Designing a minibinder for an ascorbate-specific EIIA protein

How can a small protein cover a patch of leucines, alanines and aromatic rings while also satisfying the glutamates and histidines around it? That is the problem posed by this site on the ascorbate-specific PTS system EIIA component from Aquiluna. Our 71-residue minibinder meets it mainly with two helices. All structures and binding effects here come from computed models of the complex, not from measurements.

Target sequence: MLSSAFGPNSIAIARERIDWVSAITQAIGLLQLDDRVGIAYLDEVLAANQELGPYFVVAPGIAIVHAKPSRSVKAVGFALLRLDYPVASGSHNDPVKLVFAFCAKDAESHLELLAEFATLLSSEGNVNLLLNASALSEIRDVINA

Starting binder: SREERALYIYQQLVLARMLEQGFSAEAIRKTLREVKDNFSIEDAEEVIVEAEKDGEEKALRFDLSKYLKRQ

This is the structural model for those sequences.
Amino acid sequence: MLSSAFGPNSIAIARERIDWVSAITQAIGLLQLDDRVGIAYLDEVLAANQELGPYFVVAPGIAIVHAKPSRSVKAVGFALLRLDYPVASGSHNDPVKLVFAFCAKDAESHLELLAEFATLLSSEGNVNLLLNASALSEIRDVINA
Amino acid sequence: SREERALYIYQQLVLARMLEQGFSAEAIRKTLREVKDNFSIEDAEEVIVEAEKDGEEKALRFDLSKYLKRQ
Repeated sequence: MLSSAFGPNSIAIARERIDWVSAITQAIGLLQLDDRVGIAYLDEVLAANQELGPYFVVAPGIAIVHAKPSRSVKAVGFALLRLDYPVASGSHNDPVKLVFAFCAKDAESHLELLAEFATLLSSEGNVNLLLNASALSEIRDVINA
Repeated sequence: SREERALYIYQQLVLARMLEQGFSAEAIRKTLREVKDNFSIEDAEEVIVEAEKDGEEKALRFDLSKYLKRQ
């Protein structure tokens, strides 16, 4: 599920300091580049961020940004933006360094993506590799393991 | 719908809380499934009120034992 949800543009490293909204925007942009979502999806994610605050931040330094399944989702997708300069989101888990993004088509695919995140994030070794990777290939190797 | 939105919010909060408490990925998957299968309109209203009132930190005060004991 997780590896099939990645595409050629699903992983990026932000080398410059950016703020939280820019980080969300860039992470969702990866899903847009892989044609996983239409143009409305970013606005849906930003609205959720504004309404609910930083509930996207699920563990120290790790956020999973998404909107509810909607017609703006073209295909199940998953992306990761790794920040060289961690950013404050307003969460007690700040600062955020790993910004995962996903899009799901329905309640079942939403659940399956969260379960895949649980698998990935439950491995301390995998998380440390993602946090410390200097090249995109290192990140991709963790996702494909 | 409002109930679907509440479900998605709650599932992410469950993931975050269970990761914090050190639950296995299998336990988390099973709990997310139990939540999806049993989430009620009353649960949805409670989640939305807590999330709107207190934000992420205080929404995690929900007692997960309702779902964990079923596992």

Each step makes replacements in the best design so far, and they carry forward only if they improve on it.

Is Gln12→Leu + Leu15→Ile expected to increase affinity for the target? Prediction: No; a large decrease is expected. In the binder's first helix, Gln12 hydrogen-bonds to target His66 and the backbone of Phe56 and Ile64, while Leu15 touches target Ala118. The variant cannot be placed reliably. Leucine's inability to make those hydrogen bonds may matter, but the two replacements cannot be separated.

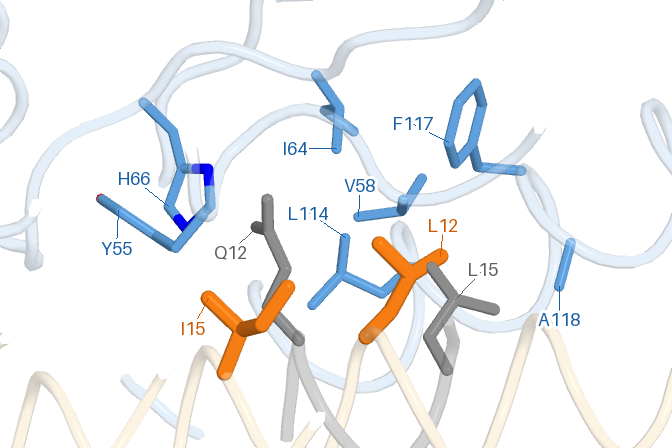
Gln12→Leu + Leu15→Ile near target Ile64, His66 and Ala118, with old side chains gray, new ones orange and target residues blue. The close-ups each come from a single predicted structure, whose polar contacts are dashed; only those that persist from model to model count as bonds in the text.

Would Tyr8→His strengthen the binder's grip? Prediction: No, the modelled grip weakens. From the first helix, tyrosine lies against target Lys68, Pro69, Ala107 and His110. Histidine keeps only Lys68 and His110, suggesting that the smaller ring covers too little.

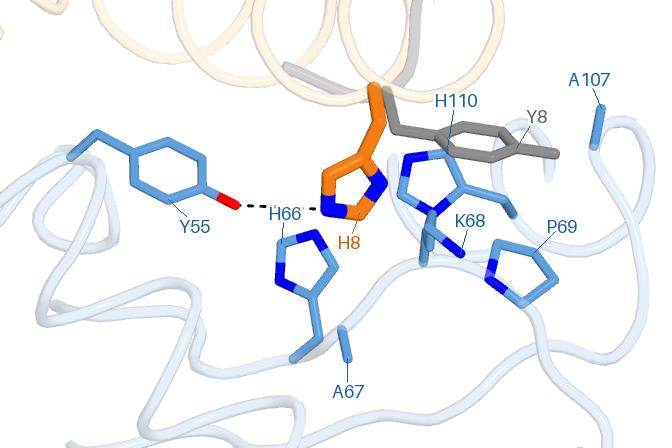
Tyr8→His beside target Lys68, Pro69, Ala107 and His110.

Does Lys36→Gly bring stronger binding than the best design so far? Prediction: No, computed binding weakens. This second-helix lysine rests on target Ala107 and Leu111 and forms a salt bridge with Glu108. Glycine gives up these contacts and may also loosen the helix.

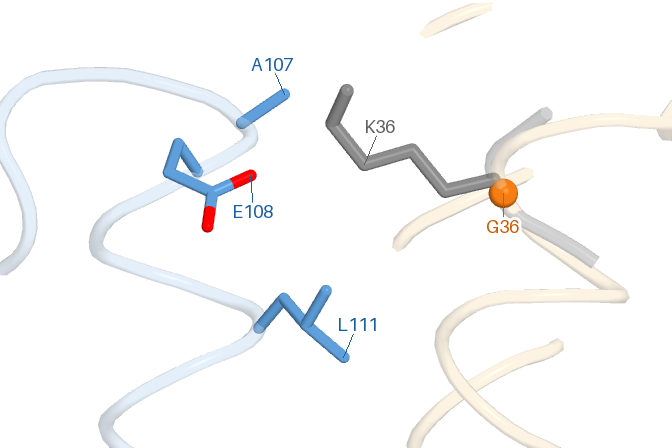
Lys36→Gly beside target Ala107, Glu108 and Leu111.

What does Leu19→Trp + Ala25→Glu do to affinity? Prediction: It sharply lowers the expected affinity. Binder Leu19, in the first helix, meets target Leu121; binder Ala25, in the second, meets target Ala118 and Thr119. No dependable arrangement emerges for the variant. Added bulk or buried charge could be responsible.

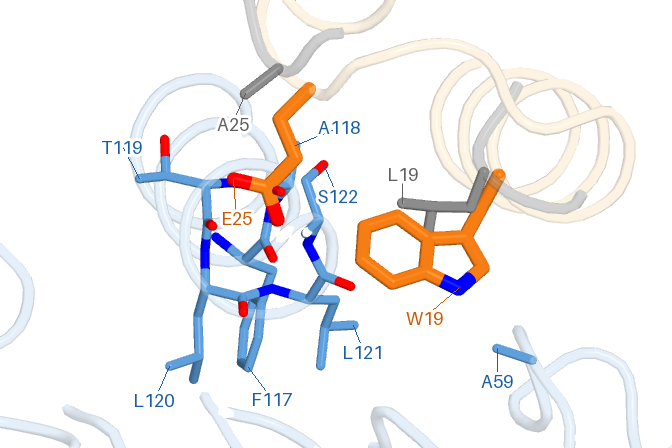
Leu19→Trp + Ala25→Glu, laid onto the earlier pose, near target Ala118, Thr119 and Leu121.

Is the effect of Glu56→Lys on affinity enhancing, neutral or detrimental? Prediction: About neutral in the model. This second-strand glutamate touches target Pro54 and Tyr55 and hydrogen-bonds to Ser91. Lysine makes no lasting contact, while binder Leu13 now reaches target Tyr55. The glutamate's contacts seem dispensable.

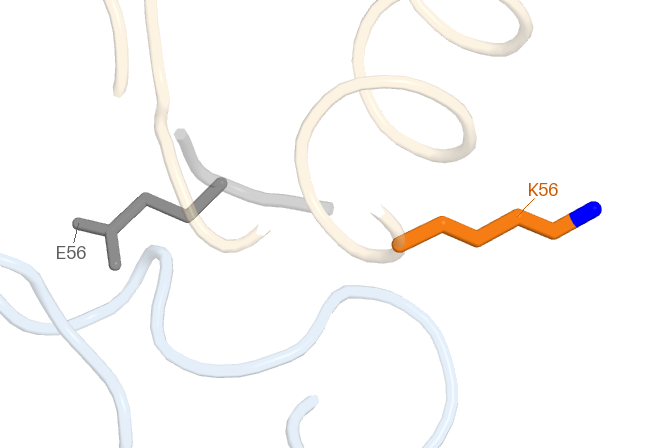
Glu56→Lys, with the old binder laid onto the new pose and no target residue close enough to draw.

Is Glu56→Gln expected to increase affinity? Prediction: No; essentially no change is expected. Glutamine preserves the contacts with target Pro54, Tyr55 and Ser91. Negative, positive and neutral side chains fare alike here, so charge appears unimportant.

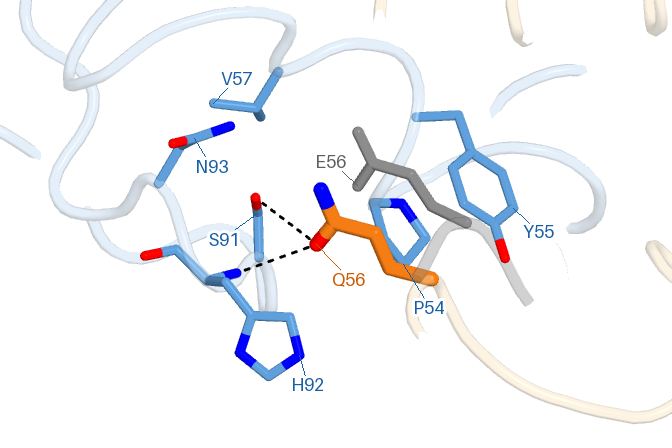
Glu56→Gln near target Pro54, Tyr55 and Ser91.

Would Leu19→Val tighten the hold on the target? Prediction: No, the predicted hold loosens. Valine still touches target Leu121, but binder Gln12 loses its hydrogen bond to the backbone of target Phe56. Although neighbours gain some packing, the shorter, beta-branched side chain may seat the first helix less well.

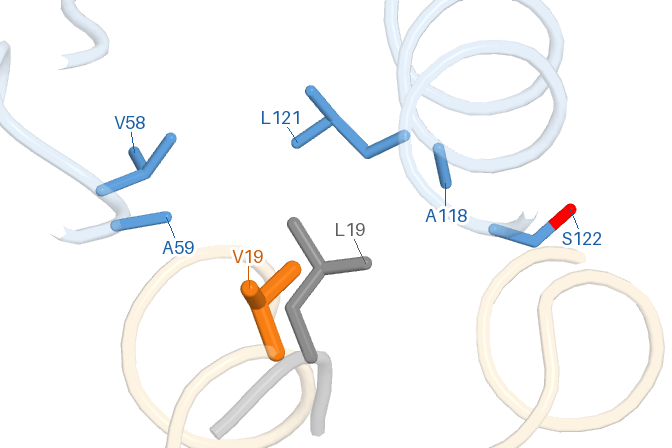
Leu19→Val near target Val58 and Leu121.

Does Gln12→His + Lys36→Leu bring stronger binding than the best design so far? Prediction: Yes, stronger binding is computed, and both replacements carry forward. Histidine trades glutamine's hydrogen bonds for one to the backbone of target Tyr55, and nestles against Tyr55, Phe56 and His66. Leucine gives up the salt bridge to target Glu108 but stays on Ala107 and Leu111, a nonpolar surface that plausibly suits it. Binder Leu15 also shifts from target Ala118 to Leu114 and Phe117. This step alone cannot divide the credit.

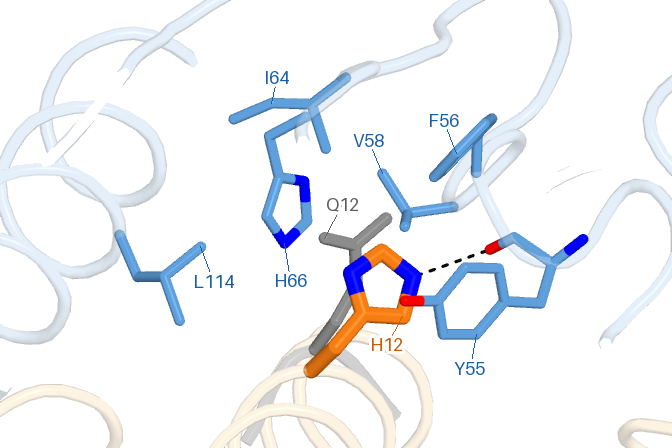
Gln12→His among target Tyr55, Phe56 and His66.

What does Ala25→Glu + Arg33→Asp do to affinity? Prediction: It greatly lowers the modelled affinity. In the second helix, Ala25 sits against target Ala118 and Thr119, and Arg33 pairs with target Glu108. The variant has no trustworthy placement. Both replacements bring negative charge toward an acidic target helix, so repulsion is a reasonable guess.

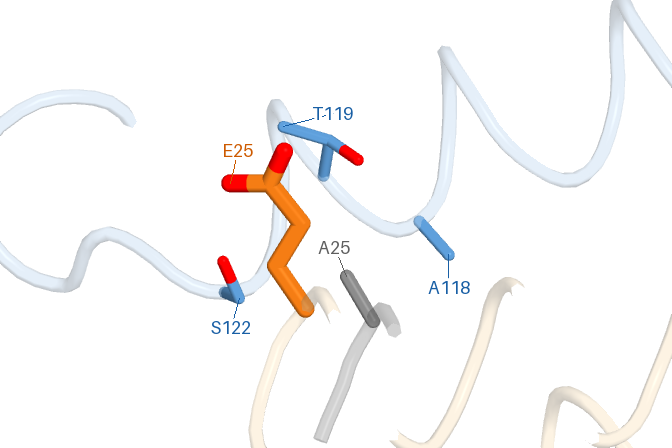
Ala25→Glu near target Ala118, Thr119 and Ser122.

How should we classify Leu32→Gly + Gly55→Pro: enhancing, neutral or detrimental? Prediction: Strongly detrimental to computed affinity. Second-helix Leu32 covers target Leu111 and Leu114, whereas glycine only grazes Leu111. In a binder loop, Gly55 brushes target Leu52, and proline holds no contact. Lost hydrophobic packing is a likely cause, though proline could also strain the loop.

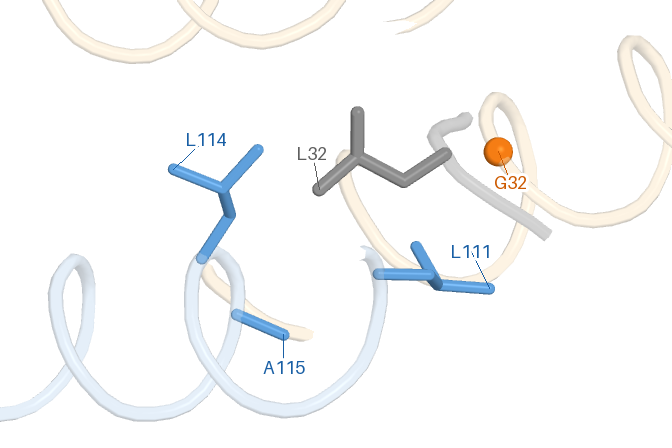
Leu32→Gly beside target Leu111, Leu114 and Ala115.

Is Arg33→Lys expected to increase affinity? Prediction: No; a large decrease is expected. Lysine keeps the contact with target Leu111 but loses the salt bridge to Glu108. Positive charge alone seems insufficient without arginine's reach and broad guanidinium group.

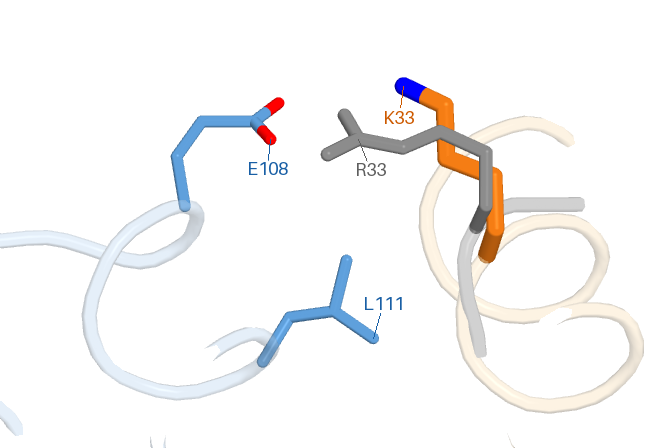
Arg33→Lys beside target Glu108 and Leu111.

Would Ala16→Ser strengthen the grip? Prediction: Yes, the modelled grip strengthens, and serine stays. Both residues touch target Val58 from the first helix, so the contacts do not explain the gain.

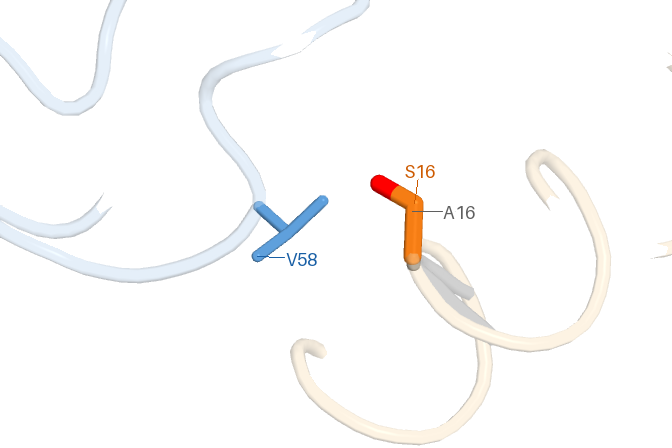
Ala16→Ser beside target Val58.

Does Glu50→Thr give stronger binding than the best design so far? Prediction: Yes, stronger binding is predicted, and threonine is kept. Neither residue, on the binder's first strand, holds a contact with the target. Binder Gln11 gains packing against target His110, but any link is indirect and the cause is unclear.

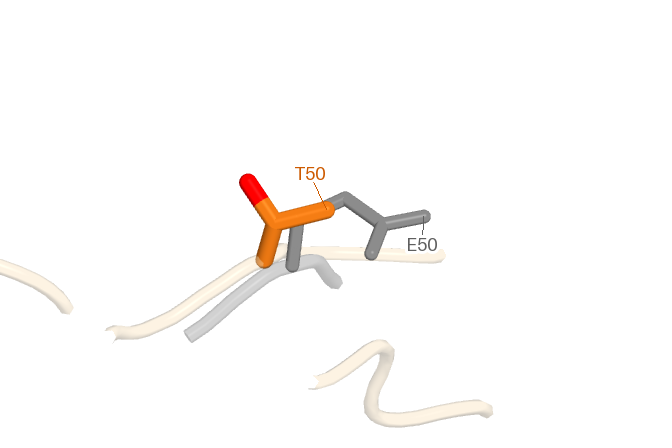
Glu50→Thr, with no target residue close enough to draw.

What does Leu13→Asp + Arg29→Met do to affinity? Prediction: It lowers the computed affinity by a wide margin. In the first helix, aspartate loses leucine's contact with target Tyr55. In the second, methionine still touches target Ala115 but cannot make arginine's salt bridges to Glu112 and Glu116. Either loss could account for the drop.

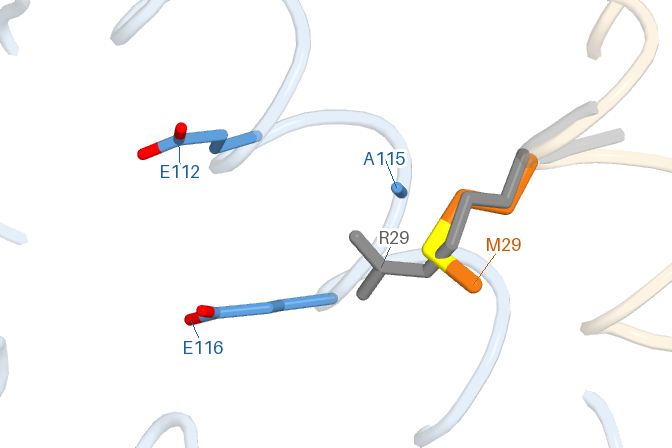
Arg29→Met near target Glu112, Ala115 and Glu116.

Is Ile9→Tyr enhancing, neutral or detrimental? Prediction: Detrimental to expected affinity. This first-helix isoleucine only skims target Leu52 and Tyr55, and tyrosine presses on both. However, binder Tyr8 shifts off target Ala107, losing a backbone hydrogen bond, and binder Leu13 leaves target Tyr55. The larger ring may gain contact at its neighbours' expense.

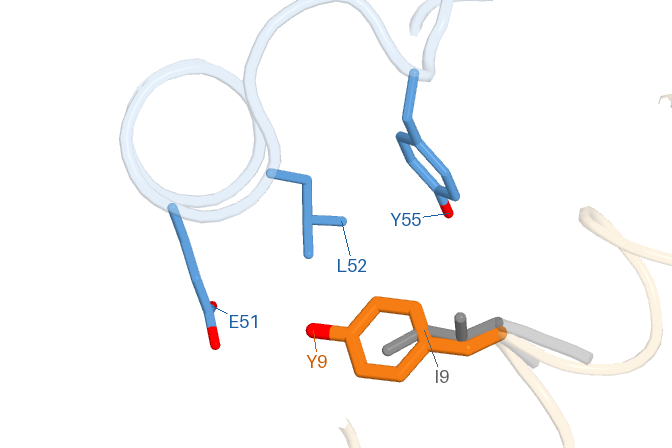
Ile9→Tyr near target Glu51, Leu52 and Tyr55.

Is Ile28→Phe expected to increase affinity? Prediction: No; a steep decrease is expected. Both side chains reach target Ala118 from the second helix, but with phenylalanine, binder Gln11 loses target His110 and binder Leu13 loses target Tyr55. The extra bulk probably disturbs how the two helices sit together.

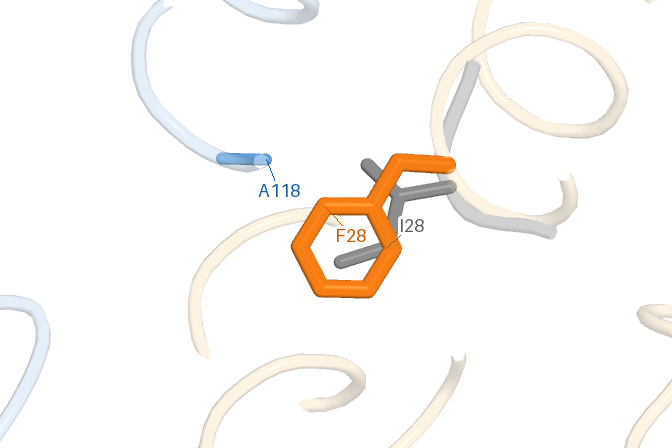
Ile28→Phe beside target Ala118.

Would Leu36→Lys strengthen the hold on the target? Prediction: No, the modelled hold weakens. Lysine restores the salt bridge to target Glu108 and still touches Ala107 and Leu111, while first-helix contacts rearrange, including loss of binder Tyr8's hydrogen bond to target Ala107. This reversal isolates a benefit of leucine. Given that glycine fares worse than lysine, nonpolar coverage seems to count for more here than charge pairing.

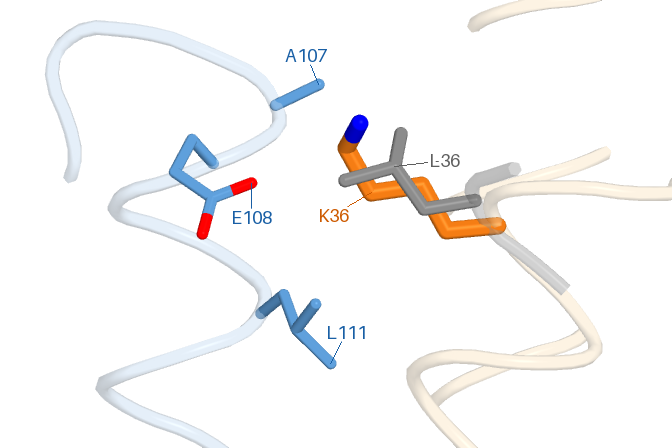
Leu36→Lys beside target Ala107, Glu108 and Leu111.

The best design overall carries Gln12→His + Ala16→Ser + Lys36→Leu + Glu50→Thr. It is predicted to bind far better than the start, with a confidently modelled interface.

Final binder: SREERALYIYQHLVLSRMLEQGFSAEAIRKTLREVLDNFSIEDAEEVIVTAEKDGEEKALRFDLSKYLKRQ

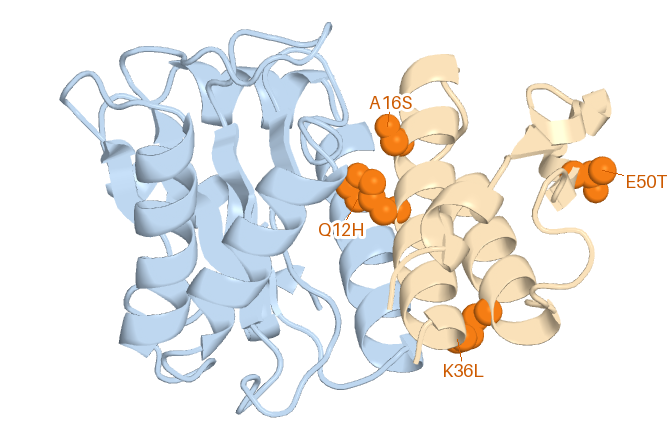
The final complex, with the target pale blue, the binder pale orange and side chains that differ from the start as orange spheres.

What, then, does this target want? On the binder's first helix, the predictions favor a broad aromatic ring at position 8, against target Pro69, Ala107 and His110, along with serine at 16 and leucine at 19, near target Val58 and Leu121. Histidine at 12 fits among target Tyr55, Phe56 and His66, though its own contribution is untested. On the second helix, they favor aliphatic side chains at 28, 32 and 36 over the target's alanines and leucines, and arginine at 33 facing its glutamates. Arginine at 29 and a small residue at 25 also look worth keeping, although that evidence, as for position 32, comes from paired replacements.

Away from these helices, the predictions prefer threonine to glutamate at binder position 50 and are indifferent to charge at 56. They disfavor bulky rings at 9 and 28, glycine in the second helix's contact face, lysine in place of Arg33 and, probably, new negative charge opposite the target's acidic helix.